Fitting a nanobody to an HxlR-family regulator

A mostly helical surface that mixes acidic and greasy side chains poses a chemical problem: covering nonpolar groups is favorable, but covering a carboxylate strips away water whose hydrogen bonds need replacing. The surface here belongs to a bacterial transcriptional regulator of the HxlR family. Every structure and binding effect below is a computer prediction, not a measurement.

Target: MIKENLKKFELIEDCPVRSVLDRVGDKWSILVITILGECGTLRFNELNAVIGTISQKMLTVTLKTLEADGLISRKIYPQVPPRVEYSLTPLGESLLPAMSLLVDWALKNMPAIQASRKEYSQRKVLV

Starting nanobody: DVQLQASGGGSVQAGGSLRLSCVASQNILIFQALGWYRQVPGSQRERVALIVFDVILYAGSVEGRFTISRDNAKNSIYLQMNNLKPEDSAVYYCRASRNRAYWGQGTQVTVSS

Numbering runs sequentially along each chain, without an antibody scheme. Changes are always in the binder, and each candidate is built from and compared with the incumbent, the best design so far.

1. What does Leu29Tyr + Arg95Asn do to the starting design? The candidate is inferior by the score, and no reliable pose emerges. Binder Leu29 only grazes target Leu107, whereas Arg95 in CDR3 forms a salt bridge with target Glu38. Short, neutral asparagine may be a poor substitute, though either change could be responsible.

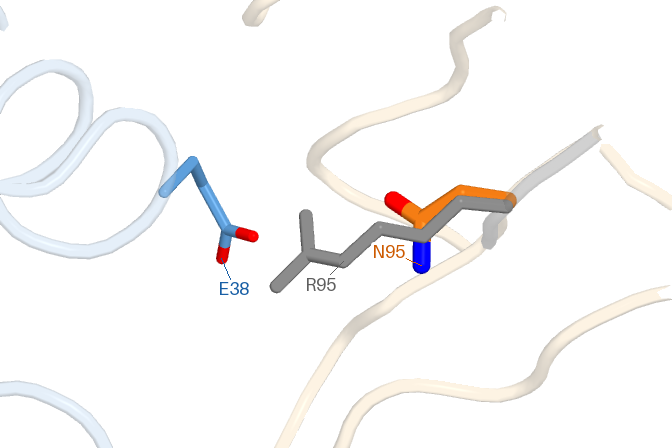
Arg95Asn near target Glu38, laid onto the earlier design's pose, with the old side chain gray, the new one orange and target residues blue. Dashes in these pictures mark polar contacts in a single prediction; the discussion ignores those that don't recur across predictions.

2. How does Leu50Val + Ser97Leu fare? By the score it is inferior. In the incumbent, CDR2's Leu50 rests against target Cys39, and CDR3's Ser97 hydrogen-bonds to target Glu38. The candidate cannot be placed confidently, plausibly because leucine has no hydroxyl to offer the carboxylate.

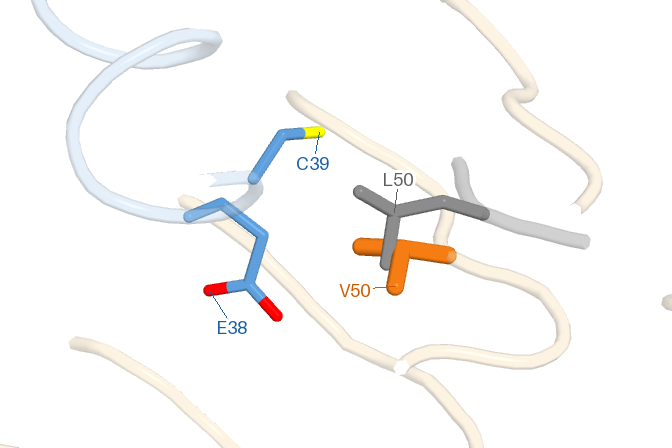
Leu50Val with target Glu38 and Cys39.

3. What about Leu50Phe + Ser97Lys? This too is inferior, with an uncertain pose. Lysine complements the charge of target Glu38 but may be too long for serine's place, while phenylalanine could crowd target Cys39.

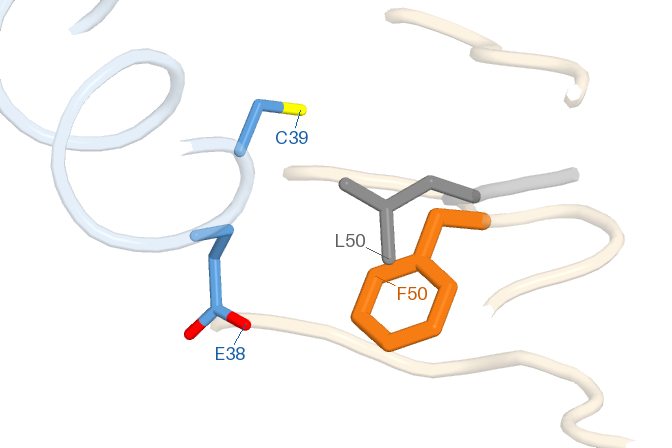
Leu50Phe beside target Glu38 and Cys39.

4. Where does Val55Leu + Arg98Leu stand? The score makes it inferior, and its docking is unresolved. Binder Val55 in CDR2 lies against target Val50, and Arg98 in CDR3 pairs with target Asp104. Leucine adds bulk at the first site and removes a polar partner at the second; either might hurt.

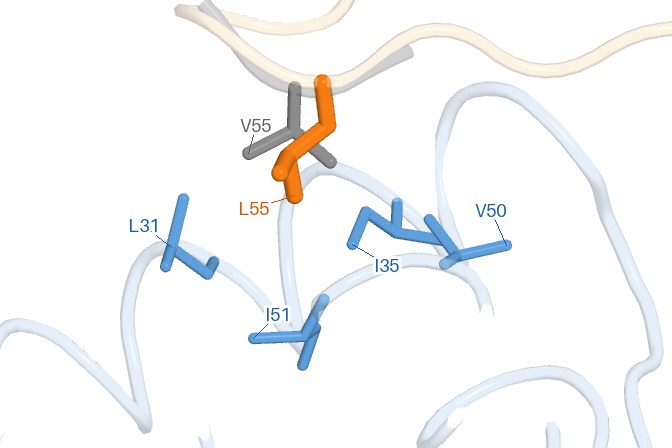
Val55Leu among target Leu31, Ile35, Val50 and Ile51.

5. What follows from Leu29Phe + Gln32Phe in CDR1? The candidate is about level by the score, so the incumbent stays. Binder Phe29 finds no lasting contact. Phe32 trades glutamine's hydrogen bond to target Ser100 for packing against target Thr34, Glu38 and Val103, apparently an even exchange.

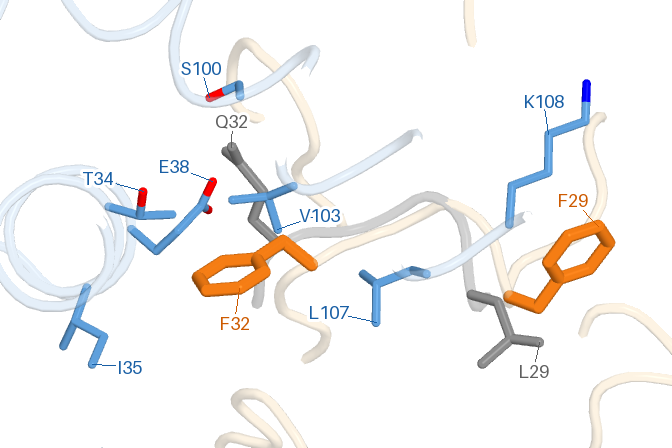
Gln32Phe and Leu29Phe near target Thr34, Glu38, Ser100, Val103 and Leu107.

6. How does Val52Gln + Ser97Asp compare? It is inferior by the score and has no dependable pose. Binder Val52 in CDR2 only brushes target Ile35 and Glu38, but a longer side chain may not fit. Aspartate at 97 would also put a negative charge beside target Glu38, inviting repulsion.

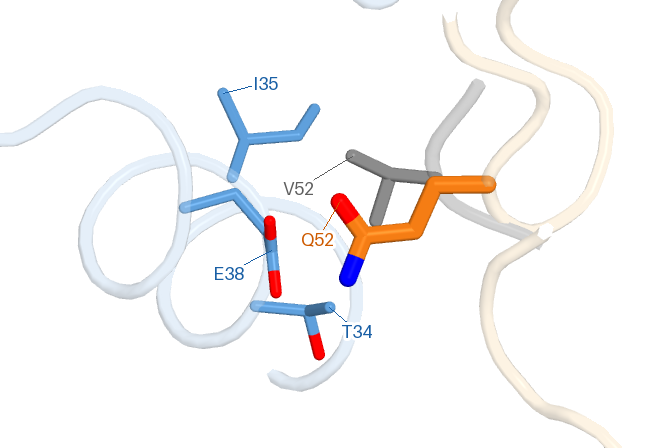
Val52Gln with target Thr34, Ile35 and Glu38.

7. What happens with Gln32Asn + Arg98Tyr? The candidate is superior by the score and becomes the incumbent. Binder Asn32 leaves target Ser100 to hydrogen-bond and nestle against target Glu38, while Tyr98 replaces the salt bridge to target Asp104 with a hydrogen bond. The backbone of binder Asn99 also gains a bond to that glutamate. Binder Arg95 loses its salt bridge, and framework Arg47 its bond to the backbone of target Cys39. Well-placed neutral donors seem able to outweigh ion pairs here, though neither change alone can take the credit.

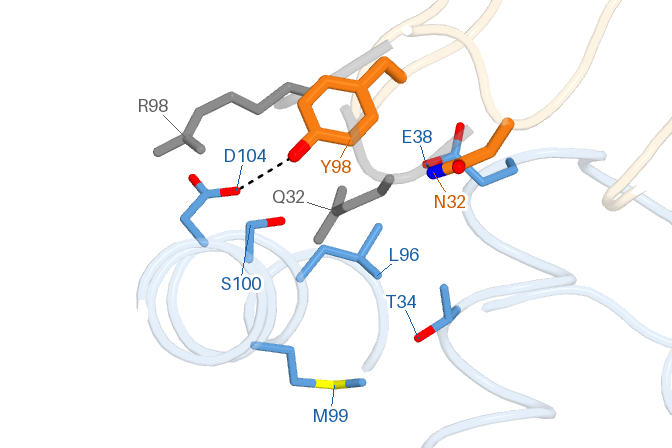
Arg98Tyr and Gln32Asn with target Glu38, Ser100 and Asp104.

8. What is the effect of Phe53Tyr + Arg95Tyr? The score is essentially unchanged, and neither change is kept. Either ring at CDR2 position 53 leans on target Ile35, and binder Tyr95 hydrogen-bonds to the backbone of target Glu38, as Arg95 now does. Position 95 therefore seems not to require a charge. A new bond from framework Tyr37 to the backbone of target Cys39 brings no evident advantage.

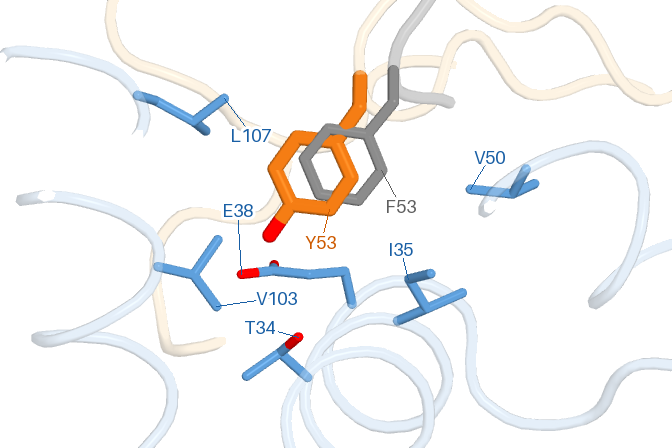
Phe53Tyr near target Thr34, Ile35, Glu38 and Val50.

9. How does Ala33Pro + Phe53Pro turn out? It is far inferior by the score, with no trustworthy pose. Binder Ala33 in CDR1 sits against target Glu38, and Phe53 against target Ile35. Proline removes a backbone NH and restricts the chain, so it may distort either loop.

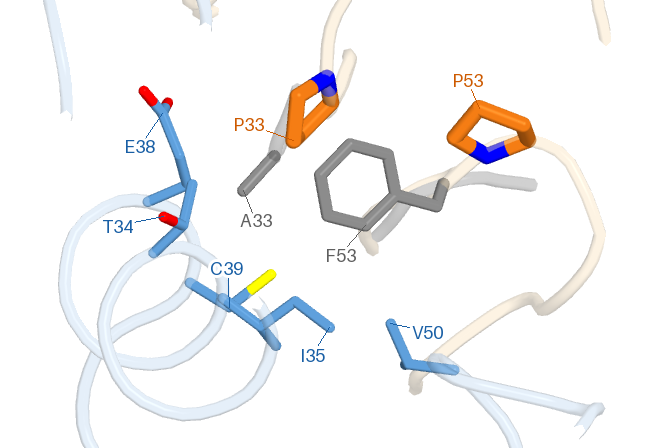
Phe53Pro and Ala33Pro with target Thr34, Ile35, Glu38 and Cys39.

10. What does Val55Thr + Asn99His yield? A superior score, and both changes carry forward. Binder Thr55, shaped much like valine, stays against target Val50. In CDR3, His99 keeps asparagine's backbone bond to target Glu38 and its bond to target Ser100, then adds packing against that serine and hydrogen bonds to target Glu38 and Asp104. The ring's wider reach is the likelier source of the gain.

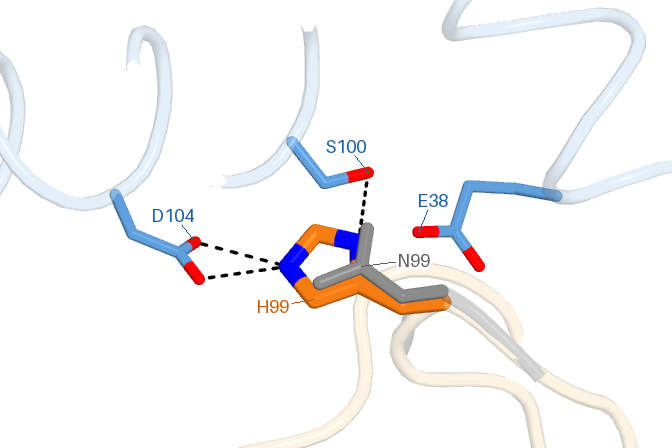
Asn99His with target Glu38, Ser100 and Asp104.

11. And Leu57Glu + Tyr98Leu? By the score this candidate is far inferior, and its placement is doubtful. Binder Leu57 in CDR2 covers target Glu46 and Val50, where glutamate would face a like charge and a greasy group. Leucine at 98 also cannot reproduce tyrosine's hydrogen bond to target Asp104.

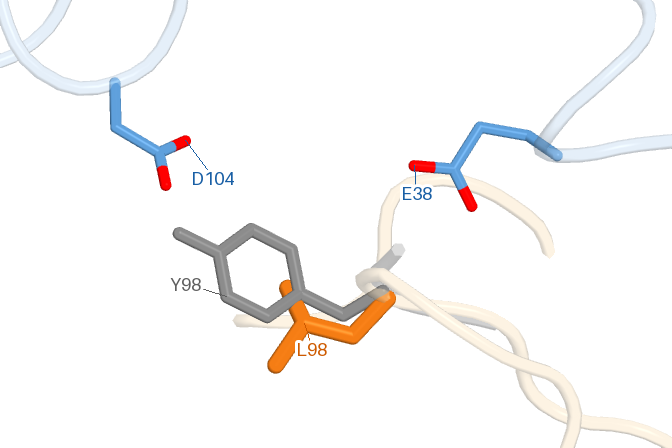
Tyr98Leu near target Glu38 and Asp104, laid onto the earlier design's pose.

12. What comes of Leu50Val + Thr55Val? It roughly ties by the score and is not adopted. The shorter residue at binder position 50 almost loses target Cys39, position 55 still meets target Val50, and binder Phe53 gains contact with target Glu38. This tolerance suggests that Ser97Leu was the problem in candidate 2, and that Asn99His mattered most in candidate 10.

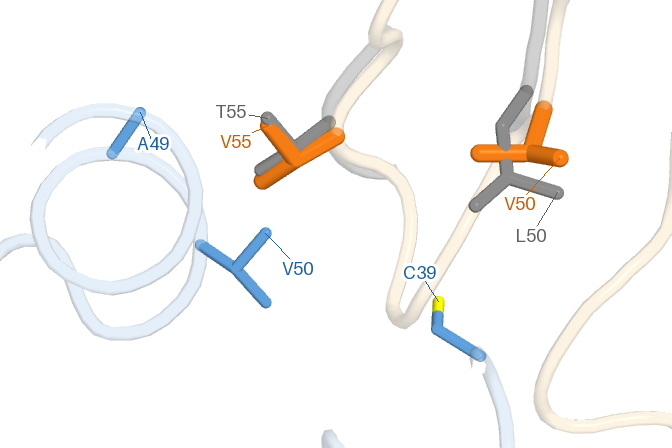
Thr55Val and Leu50Val with target Cys39, Ala49 and Val50.

13. How does Phe53Gln + Thr55Leu perform? The score is inferior. Binder Gln53 gives up the ring's contact with target Ile35 and merely skims target Val50. Binder Leu55 reaches target Ala49 as well as Val50, but binder Leu57 loses its hold on that valine, so the larger residue may simply displace a neighbor.

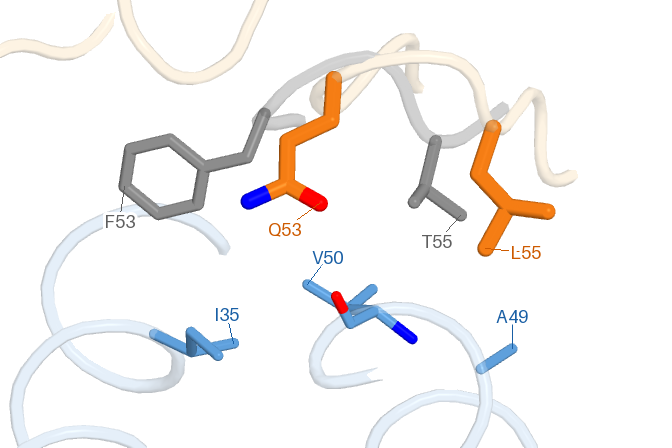
Thr55Leu and Phe53Gln with target Ile35, Ala49 and Val50.

14. What results from Ser97Tyr + His99Ser? The candidate is far inferior by the score, and the model cannot settle on a pose. Binder Ser97 fits closely against target Glu38, bonding to both its side chain and backbone, an arrangement tyrosine is probably too big to copy. Serine at 99 is also unlikely to span target Glu38, Ser100 and Asp104 as histidine does.

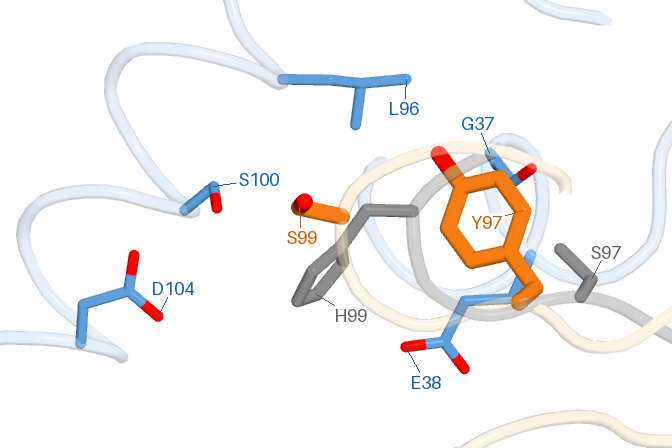
His99Ser and Ser97Tyr with target Gly37, Glu38, Ser100 and Asp104.

15. Where does Phe53Tyr + Ser97Asp land? It proves far inferior by the score, without a credible pose. Binder Phe53 contacts target Ile35, as tyrosine also did in candidate 8. Suspicion thus falls on Asp97, which would replace a hydrogen-bond donor to target Glu38 with a repelling carboxylate.

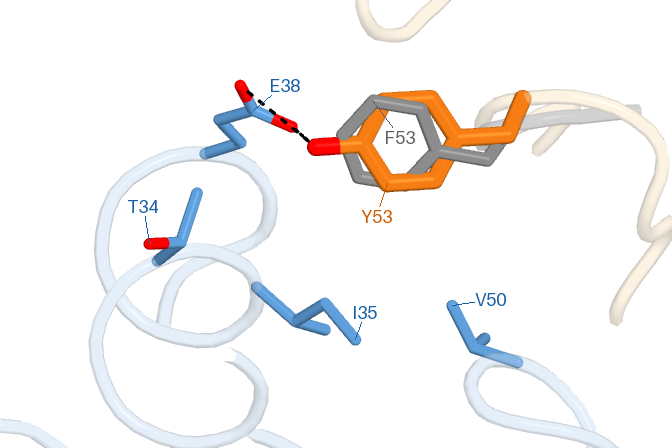
Phe53Tyr beside target Thr34, Ile35, Glu38 and Val50.

16. What does His99Tyr + Ala101Val bring? The score is superior, making this the new incumbent. Binder Tyr99 keeps the backbone bond to target Glu38 but exchanges histidine's side-chain hydrogen bonds for broad packing against target Thr34, Leu96, Met99, Ser100 and Val103. A larger ring appears to suit this partly greasy patch. Binder Ala101 in CDR3 had no persistent contact and Val101 only grazes target Gly37, so it probably contributes less.

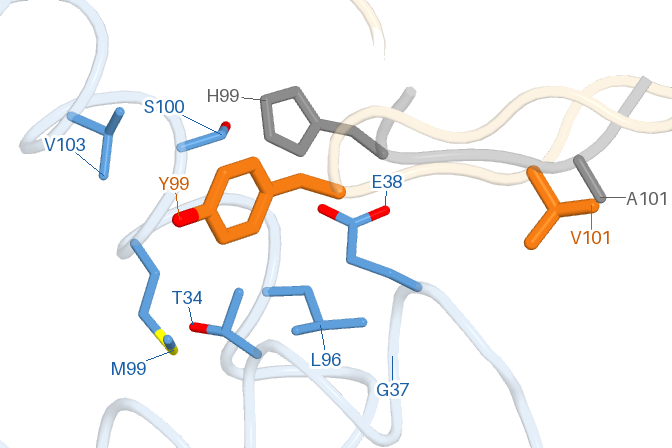
His99Tyr and Ala101Val with target Thr34, Gly37, Glu38, Leu96, Met99, Ser100 and Val103.

17. How does Phe53Met + Ser97Val rank? It is far inferior by the score, and its binding geometry is unclear. Binder Phe53 now makes only glancing contact with target Thr34, Ile35 and Val50. The likelier cause is valine at 97, which is small but cannot supply serine's hydrogen bond to target Glu38.

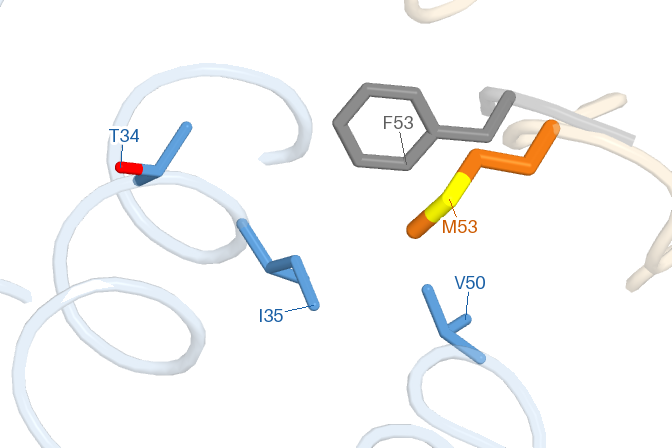
Phe53Met with target Thr34, Ile35 and Val50.

18. What about Val52Leu + Arg95Ile? The score puts it far inferior, with no convincing pose. Binder Val52 now sits against target Cys39 and Val50, where leucine may be too large. Isoleucine at 95 cannot make the side-chain hydrogen bond that arginine or tyrosine offers the backbone of target Glu38.

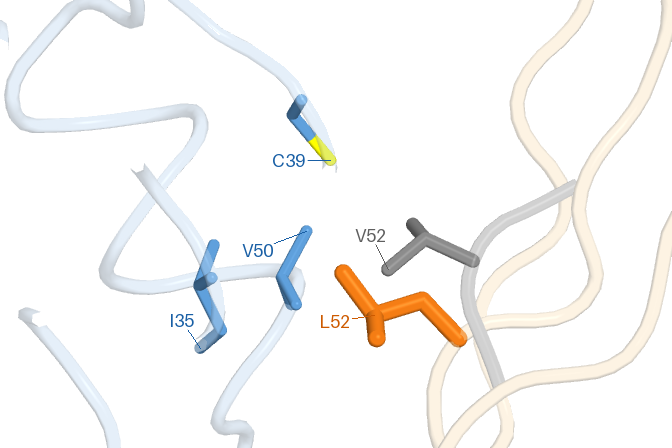
Val52Leu with target Ile35, Cys39 and Val50.

The best design is candidate 16, carrying Gln32Asn + Val55Thr + Arg98Tyr + Asn99Tyr + Ala101Val. It is far superior to the start by the score, and its interface is predicted with confidence.

Final nanobody: DVQLQASGGGSVQAGGSLRLSCVASQNILIFNALGWYRQVPGSQRERVALIVFDTILYAGSVEGRFTISRDNAKNSIYLQMNNLKPEDSAVYYCRASYYRVYWGQGTQVTVSS

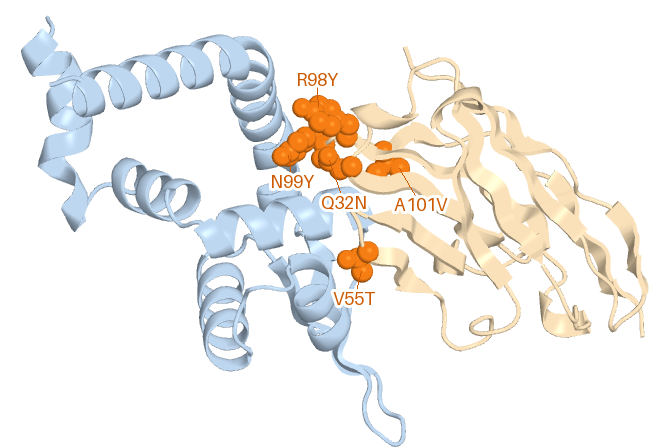
The whole final complex, with the target pale blue, the binder pale orange and side chains that differ from the start as orange spheres.

The predictions favor a binder organized around target Glu38. Binder Asn32, Ser97 and the backbone at 98 and 99 hydrogen-bond to it, Ala33 lies against it, and a long donor at 95, arginine or tyrosine, reaches its backbone. Position 97 appears to need a small hydroxyl side chain: every candidate replacing that serine is inferior, although each also carries a second change.

Nearby, the models prefer tyrosine at binder position 98 to bond with target Asp104, and a large aromatic ring at 99 to cover the patch around target Leu96, Met99 and Val103. Binder Leu50, Val52, Thr55 and Leu57 supply modest-sized packing across target Cys39, Glu46 and Val50, with valine apparently acceptable at 50 and 55. Framework Tyr37 and Arg47 bond to the backbone of target Cys39, and that arginine also reaches the backbone of target Thr41 and pairs with target Glu46.

With the caution that all changes come in pairs, the predictions disfavor acids at binder positions 57 and 97, aliphatic side chains at 95, 97 and 98, added bulk at 52 and 55, and proline at 33 or 53.